Scientist: How does an antibody grip a surface crowded with both positive and negative charges, where each charge it buries gives up water and needs a new partner? That is the problem on this bacterial HTH hxlR-type domain-containing protein.

The target sequence is MENCGFATALRAIEGKWKVDILCELGKAARRFGRLRQAIPLISEKMLAQQLRELEADGLVSRTTYPEIPPKVVYALTERGAALNVAAAALCKWGEEFGGDNKVRPEARVVAAG

The starting antibody Fv is VH: DVQLQESGPSLVKPSQTLSLTCSVTGDSITNNFWSWIRKFPGNRLEYMGYVFSSGNIYYNPSLKSRISITRDTSKNQYYLDLNSVTTEDTATYYCANNYDFYWGQGTLVTVSA VL: DIVLTQSPATLSVTPGNSVSLSCRASQSVRRNLHWYQQKSHESPRLLIKYASTRESGIPSRFRGRGRGTRFRLSINSVETEDFGMYFCQQTKGDLETFGGGTKLEIK

Co-folded model of the target and the binder:
């Protein structure tokens, strides 16, 4: 099933940092510097690369406002927001599966949107 | 739209420092990352380094002992200094925007006695 | 460093025919592979970004394909304005690199 919907979704978040970026953008539209502050272990090169890939996949939009100096803002697209909802479900599954049967980790909440 | 323009001398003597300026209009050099690229007479292209939005610099390791990239955000300019040049540094030098793929027109710099 | 190998080095074609140019990466670049055209005394012109996305204003006869380590640029029905150098570029590595180029020339 090389082209199945699940495989397609996995390729869209392929890479070390894409889930972290999508999670941050689910909270609010952000400028590059705010994203970097929110993900302090990411290098600038890697953040730019991951954002370019997410934009090319239609998950993130990049808007340049014509003020002085020009302001660039990143936000989730509708498709990106939908992917974050699915990712939250996978995160919940992973948290609940990780303990002894039916043991819940305390208070780990995945932020949606 | 974004435009990049290289300026500087077209002739440099061996052992001197090659110094170039990139002037950027239509975007702030603090919004993306900006690079110096050169094309040798044999059509080989080489990234020399780039300045990130934070002001941090990445240098091509092959040039690390001779290269300096700096910027002046108040002028919206960034600069290349290549020390101790030889005739093998003869090339067309470009400034470029890595995120949006914009290139300057290029400036030929000849290193000759 | 990620090495990009372009082939063939030179490709001779009669206008109206179609061609395909190859770029192979020494390690996976996922889709971080871009194609440029460069004519004499001009800056490189972006044709295709992220393996397959045609840049605005680029004719539909230019098409890119590939992922990982193997990439191709196709030009359907080559026109006289298409002759020149073609370069691939990868942007996955810390050091971005270019292929050695393919010269497209009239047969």
């Amino acid at each position: 099933m090389e082209n199945c919907g699940f495989a397609t979704a996995l390729r869209a978040i392929e890479g070390k940092w894409k889930v972290d970026i999508l999670c941050e953008l689910g909270k609010a539209a952000r400028r590059f510097g705010r994203l970097r502050q929110a993900i302090p272990l990411i290098s600038e090169k890697m953040l730019a690369q991951q954002l370019r890939e997410l934009e090319a996949d239609g998950l993130v939009s990049r808007t340049t406002y014509p003020e002085i100096p020009p302001k660039v803002v990143y936000a989730l697209t509708e498709r990106g927001a939908a992917l974050n909802v699915a990712a939250a479900a996978l995160c919940k599954w992973g948290e609940e599966f990780g303990g002894d049967n039916k043991v819940r980790p305390e208070a780990r909440v995945v932020a949606a949107g | 739209d974004v435009q990049l323009q290289e300026s500087g001398p077209s002739l440099v003597k061996p052992s001197q420092t090659l110094s170039l300026t990139c002037s950027v209009t239509g975007d702030s050099i603090t919004n993306n990352f900006w690079s110096w690229i050169r094309k040798f007479p044999g059509n080989r292209l080489e990234y020399m380094g780039y300045v990130f939005s934070s002001g941090n610099i990445y240098y091509n390791p092959s040039l690390k002992s001779r290269i300096s990239i700096t910027r002046d955000t108040s002028k919206n300019q960034y600069y290349l200094d290549l020390n101790s040049v030889t005739t093998e540094d003869t090339a067309t030098y470009y400034c470029a925007n890595n995120y949006d793929f914009y290139w300057g027109q290029g400036t030929l710099v000849t290193v000759s006695a | 460093d990620i090495v990009l190998t372009q082939s063939p080095a030179t490709l001779s074609v009669t206008p109206g025919n179609s061609v395909s140019l190859s770029c192979r990466a020494s390690q996976s670049v996922r889709r971080n592979l871009h194609w440029y055209q460069q004519k004499s005394h001009e800056s490189p012109r972006l044709l295709i970004k992220y393996a397959s996305t045609r840049e605005s204003g680029i004719p539909s006869r230019f098409r890119g394909r590939g992922r990982g380590t193997r990439f191709r640029l196709s030009i359907n029905s080559v026109e006289t304005e298409d002759f020149g150098m073609y370069f691939c570029q990868q942007t996955k590595g810390d050091l971005e690199t270019f292929g050695g180029g393919t010269k497209l020339e009239i047969k």

Colleague: Every structure and binding effect here is calculated and would need checking by experiment. Numbering runs sequentially along each chain. At the start, heavy-chain CDR-H2 hydrogen-bonds to target E44, and CDR-H3 lies against target R52 and R62. Light-chain CDR-L1 meets target E53 and D57, while CDR-L3 engages target K45. Each mutant is compared with the reference, the best design so far.

Scientist: What happens with heavy-chain S54Y and light-chain R30Q/R31K?

Colleague: It is a much poorer predicted binder, with no reliable placement on the target. In the reference, heavy-chain S54 hydrogen-bonds to target E44, light-chain R30 pairs with target E53, and light-chain R31 with target D57. Tyrosine may crowd the serine's site, and glutamine removes a charge, but their effects cannot be separated.

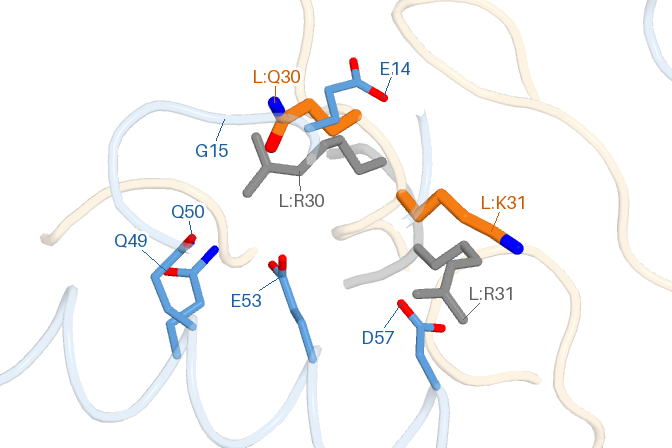
Light-chain R30Q/R31K near target E14, E53 and D57, with old side chains gray, new ones orange and target residues blue. In every panel, a dashed line is a polar contact in that particular model; the text goes by what most predictions agree on, which may be fewer bonds.

Scientist: And heavy-chain S54D/N98S/Y99H?

Colleague: That scores far below the reference, and its docking is uncertain. Aspartate would put a negative charge beside target E44. In CDR-H3, the changes affect N98, whose backbone bonds to target R52, and shrink the ring that rests on target L51, R52, R62 and Y74. Repulsion and lost packing are both plausible.

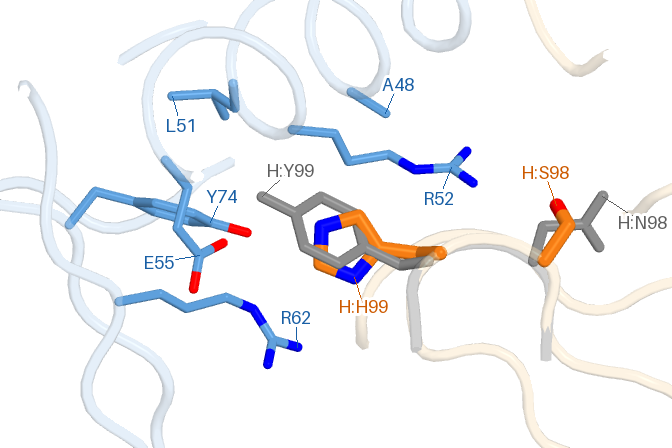
Heavy-chain N98S/Y99H laid onto the reference pose, near target R52, R62 and Y74.

Scientist: How about heavy-chain F52M/S53E with light-chain R30Y?

Colleague: This is a predicted gain and becomes the reference. Heavy-chain M52 still touches target E44 but leaves K45. Heavy-chain E53 packs against target F32 and bonds to E44 through its backbone. Light-chain Y30 trades a salt bridge to target E53 for packing on E53 and D57, plus a hydrogen bond to D57. Broader packing may help, though no change earns the credit alone.

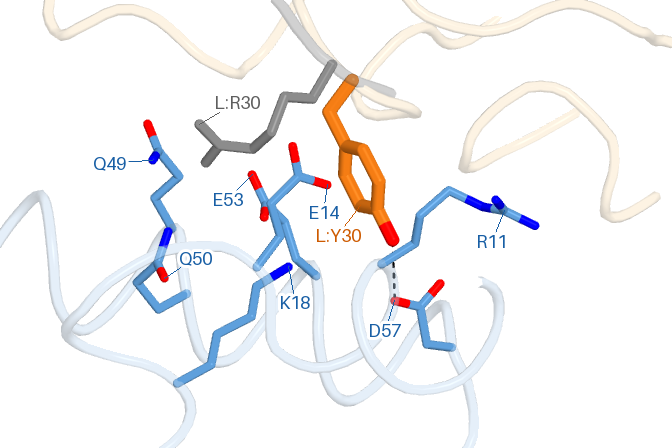
Light-chain R30Y near target E14, E53 and D57.

Scientist: What about heavy-chain Y50S/E53Y/Y99K/F101Y?

Colleague: The modelled interface deteriorates, and the pose shifts. Heavy-chain S50 only grazes target K45, where tyrosine packed, and heavy-chain Y53 loses the hold on target F32 and E44. In CDR-H3, K99 merely brushes target R52, a like charge, and Y101 finds no lasting partner. Heavy-chain N31 also releases target R62, P70 and V72.

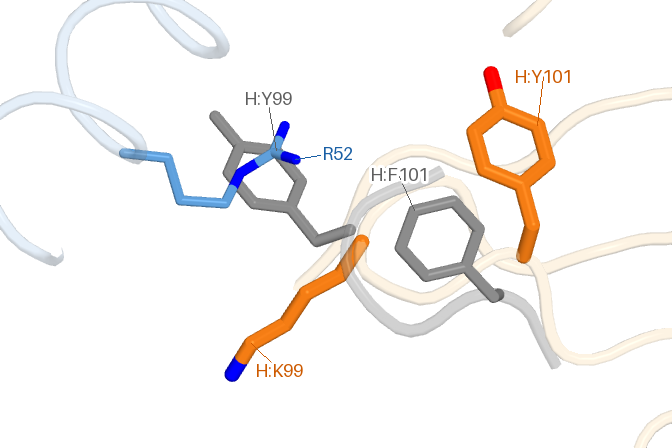
Heavy-chain Y99K/F101Y near target R52, with the old binder laid onto the new pose.

Scientist: Suppose we take heavy-chain F33Y/Y50T/E53R and light-chain Y30E?

Colleague: The calculation strongly disfavors it and settles on no clear arrangement. The changes disturb heavy-chain packing around target F32, E44, K45 and A48. Light-chain E30 would also face the acidic target E53 and D57, which may repel it.

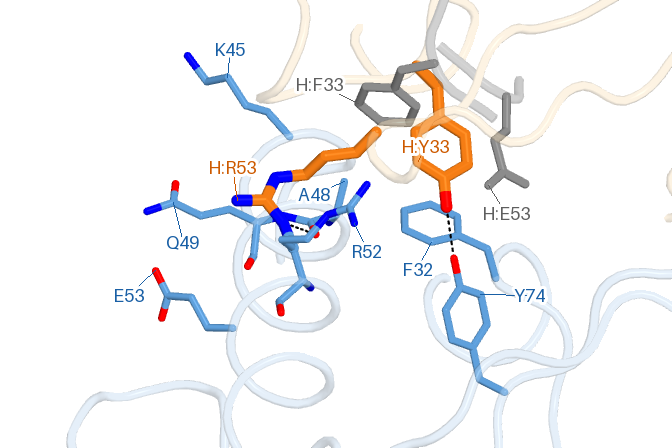
Heavy-chain F33Y/E53R near target F32, K45, A48 and R52.

Scientist: And heavy-chain F33P/N56K with light-chain Y30R?

Colleague: A large predicted loss, without a dependable pose. Proline removes the heavy-chain ring lying across target F32, E44, K45 and A48, and may distort its loop. The other changes replace hydrogen-bond partners of target E44 and D57, so the cause is unresolved.

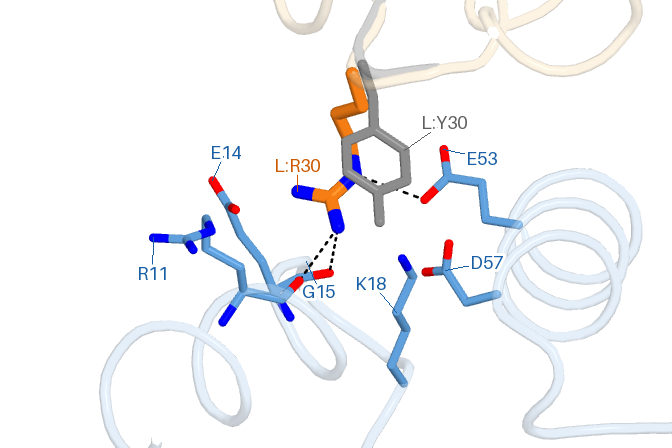
Light-chain Y30R near target E14, E53 and D57.

Scientist: How does heavy-chain S54T/Y99N with light-chain R31Y fare?

Colleague: It scores far below the reference. Heavy-chain T54 keeps the bonds to target E44. Light-chain Y31 gains packing and hydrogen bonds at target E53 and D57, although light-chain Y30 loses its bond to D57. Heavy-chain N99 keeps target R62 but gives up R52 and Y74. Losing that broad aromatic face may outweigh the additions.

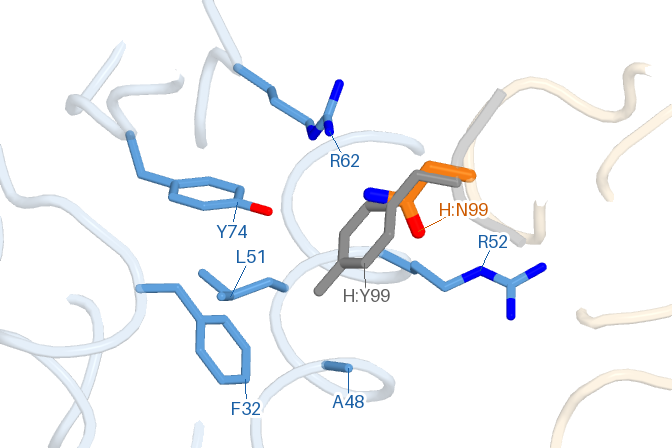
Heavy-chain Y99N near target R52, R62 and Y74.

Scientist: What of heavy-chain G26S/F33Y and light-chain Y50H?

Colleague: The modelled interface deteriorates sharply. Heavy-chain S26 still just skims target P70, and light-chain H50 keeps the packing on target R52 and A56. Heavy-chain Y33 gains a hydrogen bond to target R52 but leaves F32 and E44, while heavy-chain N31 and E53 lose backbone bonds. The added hydroxyl may pull the ring out of place.

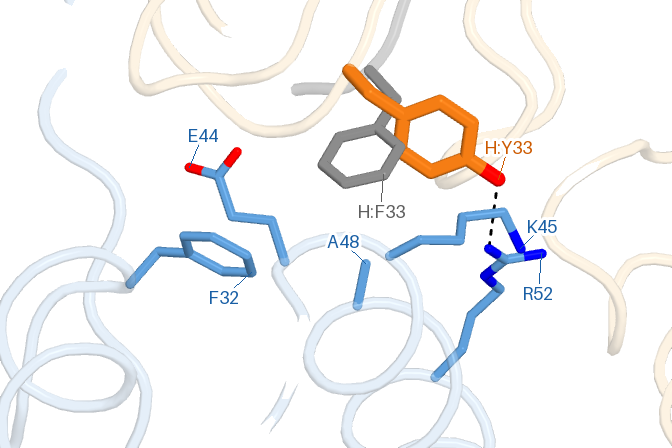
Heavy-chain F33Y near target F32, E44, K45, A48 and R52.

Scientist: What does heavy-chain N32D do alone?

Colleague: It makes a better predicted binder and is carried forward. This CDR-H1 position swaps a faint contact with target R62 for one with target R52. An acid near these arginines may be electrostatically favorable. The contacts themselves do not explain the gain, since heavy-chain N98 loses its backbone bond to R52 and heavy-chain D100 its salt bridge to R62.

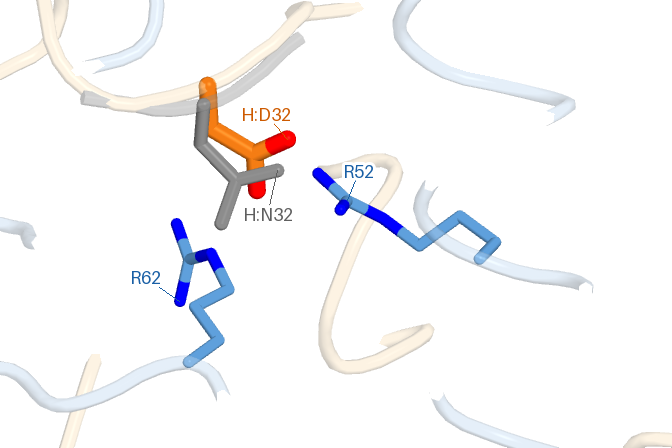
Heavy-chain N32D near target R52 and R62.

Scientist: And heavy-chain S28D/Y99F with light-chain D94E?

Colleague: The calculation disfavors it. Heavy-chain D28 settles against target P69, and light-chain E94 remains marginal at target K45. Heavy-chain F99 packs widely, on target A48, L51, R52, R62 and Y74, but cannot make the hydrogen bond that tyrosine now offers target E55. That hydroxyl may matter, though it is not tested alone.

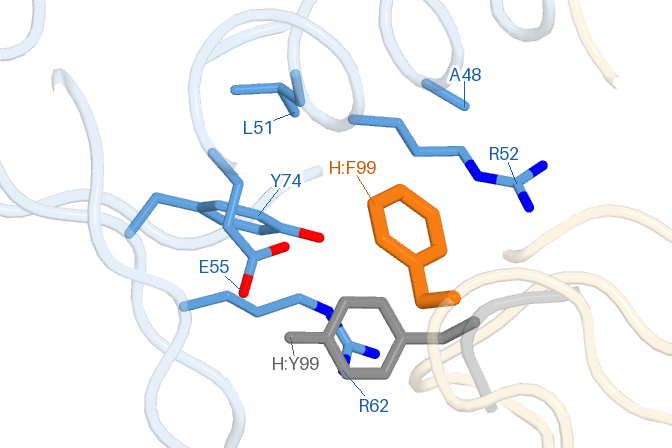
Heavy-chain Y99F near target L51, R52, E55, R62 and Y74.

Scientist: What about heavy-chain E53G/S54D and light-chain T91S/K92L?

Colleague: It is a far poorer predicted binder, with no trustworthy pose. In the heavy chain, glycine removes the side chain against target F32, and aspartate again confronts target E44. Light-chain T91 has little contact to lose, but replacing light-chain K92 removes a salt bridge to target E53.

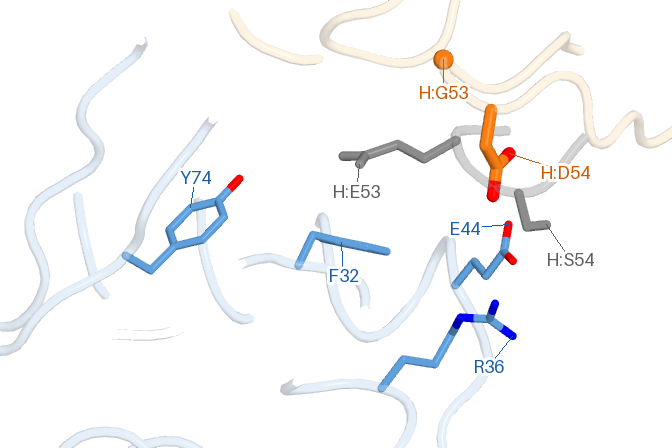
Heavy-chain E53G/S54D near target F32, R36 and E44.

Scientist: And heavy-chain N31D/F33V/N56D with light-chain E96P?

Colleague: This brings a large predicted loss, and the binding position is unresolved. Heavy-chain N31 donates a hydrogen bond to the target P70 backbone, which a charged aspartate side chain cannot do. Heavy-chain V33 offers less packing surface, heavy-chain D56 would face target E44, and light-chain P96 cannot pair with target K45. Any could contribute.

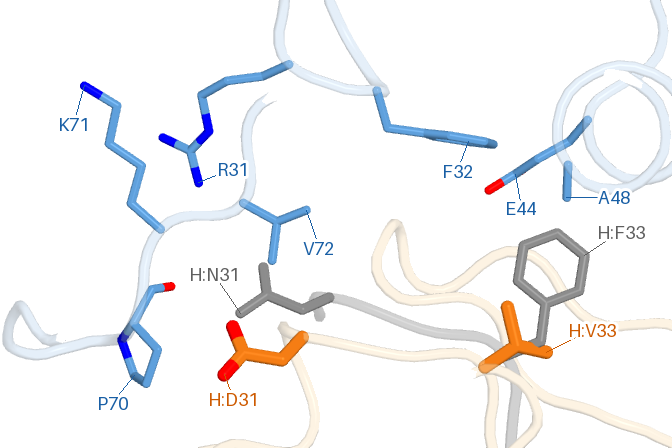
Heavy-chain N31D/F33V laid onto the reference pose, near target F32, A48, P70 and V72.

Scientist: How about heavy-chain N56S/F101M and light-chain T53I/L95P?

Colleague: The modelled interface improves, making this the new reference. Light-chain I53 now packs on target A56, a nonpolar match for its methyl group. Light-chain R31 also reaches A56, and light-chain K92 gains a backbone bond to target Q49. Heavy-chain S56 gives up the bond to target E44, while heavy-chain M101 and light-chain P95 make no persistent contact. The gain belongs to the set.

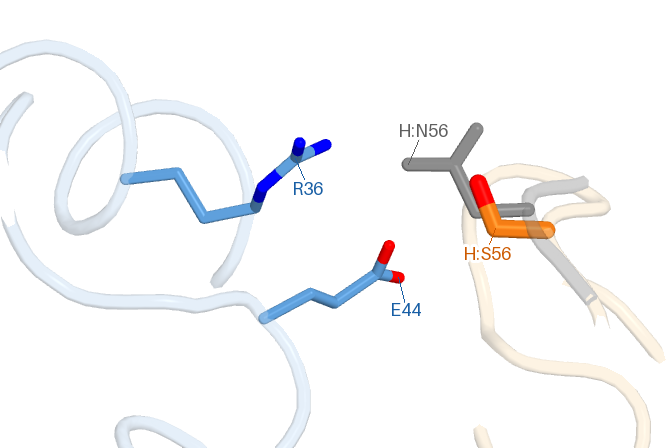
Heavy-chain N56S near target R36 and E44.

Scientist: What does light-chain Y30R do by itself?

Colleague: It scores about level with the reference, which keeps tyrosine. Arginine replaces the packing and the bond to target D57 with a salt bridge to target E53 and a hydrogen bond to Q49, while light-chain R31 loses target A56. The trade appears even, hinting that the heavy-chain changes drove the loss when Y30R appeared earlier.

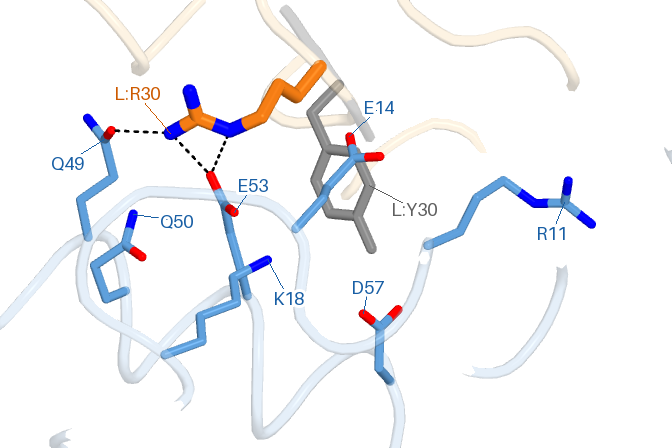
Light-chain Y30R near target Q49, E53 and D57.

Scientist: And light-chain R31K alone?

Colleague: Predicted binding is essentially unchanged, so arginine stays. Lysine keeps the salt bridge to target D57 but loses the packing and hydrogen bond at target A56. The charge seems to matter more than those extra contacts.

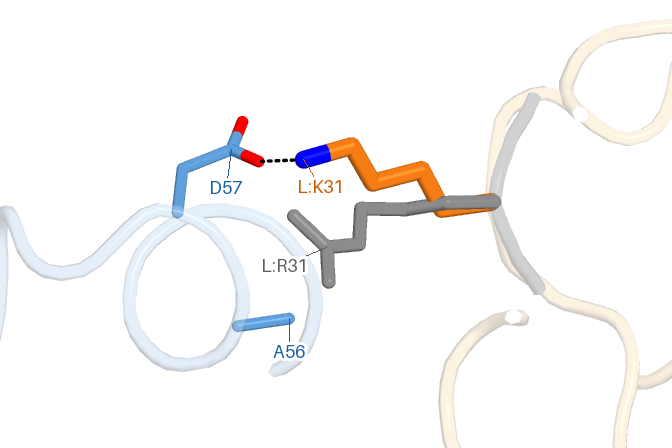
Light-chain R31K near target A56 and D57.

Scientist: What about heavy-chain E53D?

Colleague: It scores below the reference. Aspartate retains the packing on target F32 and the backbone bond to target E44, but the shorter side chain holds its negative charge close to E44, probably causing repulsion. Heavy-chain F33 also loses its contact with target F32.

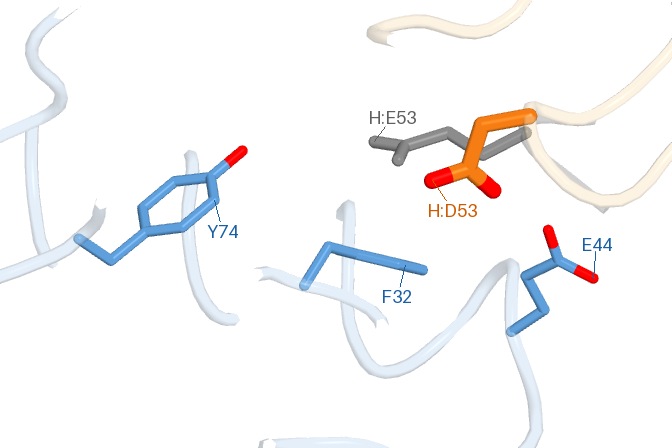
Heavy-chain E53D near target F32, E44 and Y74.

Scientist: And heavy-chain F33Y with light-chain K92I/D94F?

Colleague: The calculation strongly disfavors it and cannot place it with confidence. The light-chain changes remove salt bridges from K92 to target E53 and from D94 to target K45. Heavy-chain F33Y again alters the ring against target F32 and A48, so blame cannot be assigned.

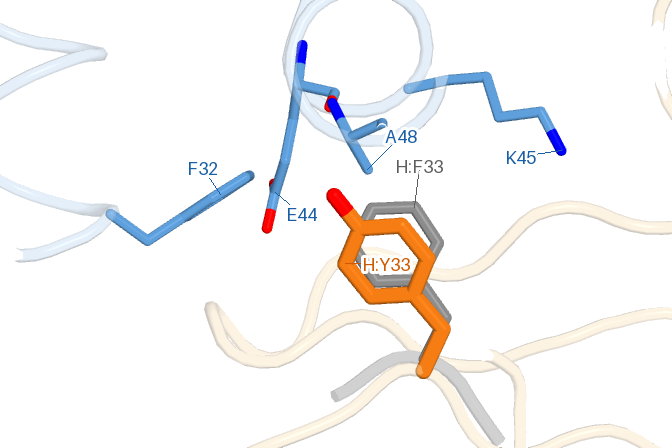
Heavy-chain F33Y laid onto the reference pose, near target F32, E44, K45 and A48.

Scientist: Which design comes out best overall?

Colleague: The one with heavy-chain N32D/F52M/S53E/N56S/F101M and light-chain R30Y/T53I/L95P. It is a far better predicted binder than the start, with a confidently modelled interface.

Its sequence is VH: DVQLQESGPSLVKPSQTLSLTCSVTGDSITNDFWSWIRKFPGNRLEYMGYVMESGSIYYNPSLKSRISITRDTSKNQYYLDLNSVTTEDTATYYCANNYDMYWGQGTLVTVSA VL: DIVLTQSPATLSVTPGNSVSLSCRASQSVYRNLHWYQQKSHESPRLLIKYASIRESGIPSRFRGRGRGTRFRLSINSVETEDFGMYFCQQTKGDPETFGGGTKLEIK

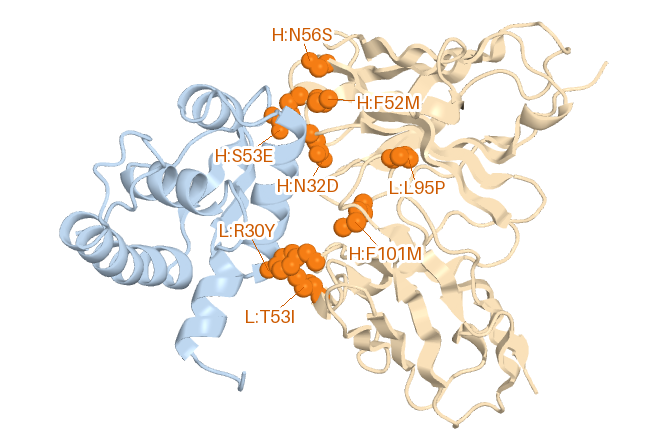
The final complex, with the target pale blue, the binder pale orange and side chains that differ from the start as orange spheres.

Scientist: So what does this target want from a binder?

Colleague: The predictions favor aromatic packing with well-placed charges around it. On the heavy chain, they favor F33 against target F32, K45 and A48, Y99 against target R52, E55 and R62, N31 beside target P70, and a small hydrogen-bonding S54 at target E44. Every mutant replacing these is disfavored, though always with other changes present. Single changes support aspartate over asparagine at heavy-chain 32, which ends up paired with target R52, and glutamate over aspartate at heavy-chain 53.

On the light chain, the predictions accept tyrosine or arginine at 30 and either arginine or lysine at 31, facing target E53 and D57. The favored design also sets I53 against target A56, K92 against target E53, and D94 and E96 against target K45. The predictions argue against short acids beside target E44, shrinking the heavy-chain aromatics at 33 and 99, and stripping the charges from CDR-L3.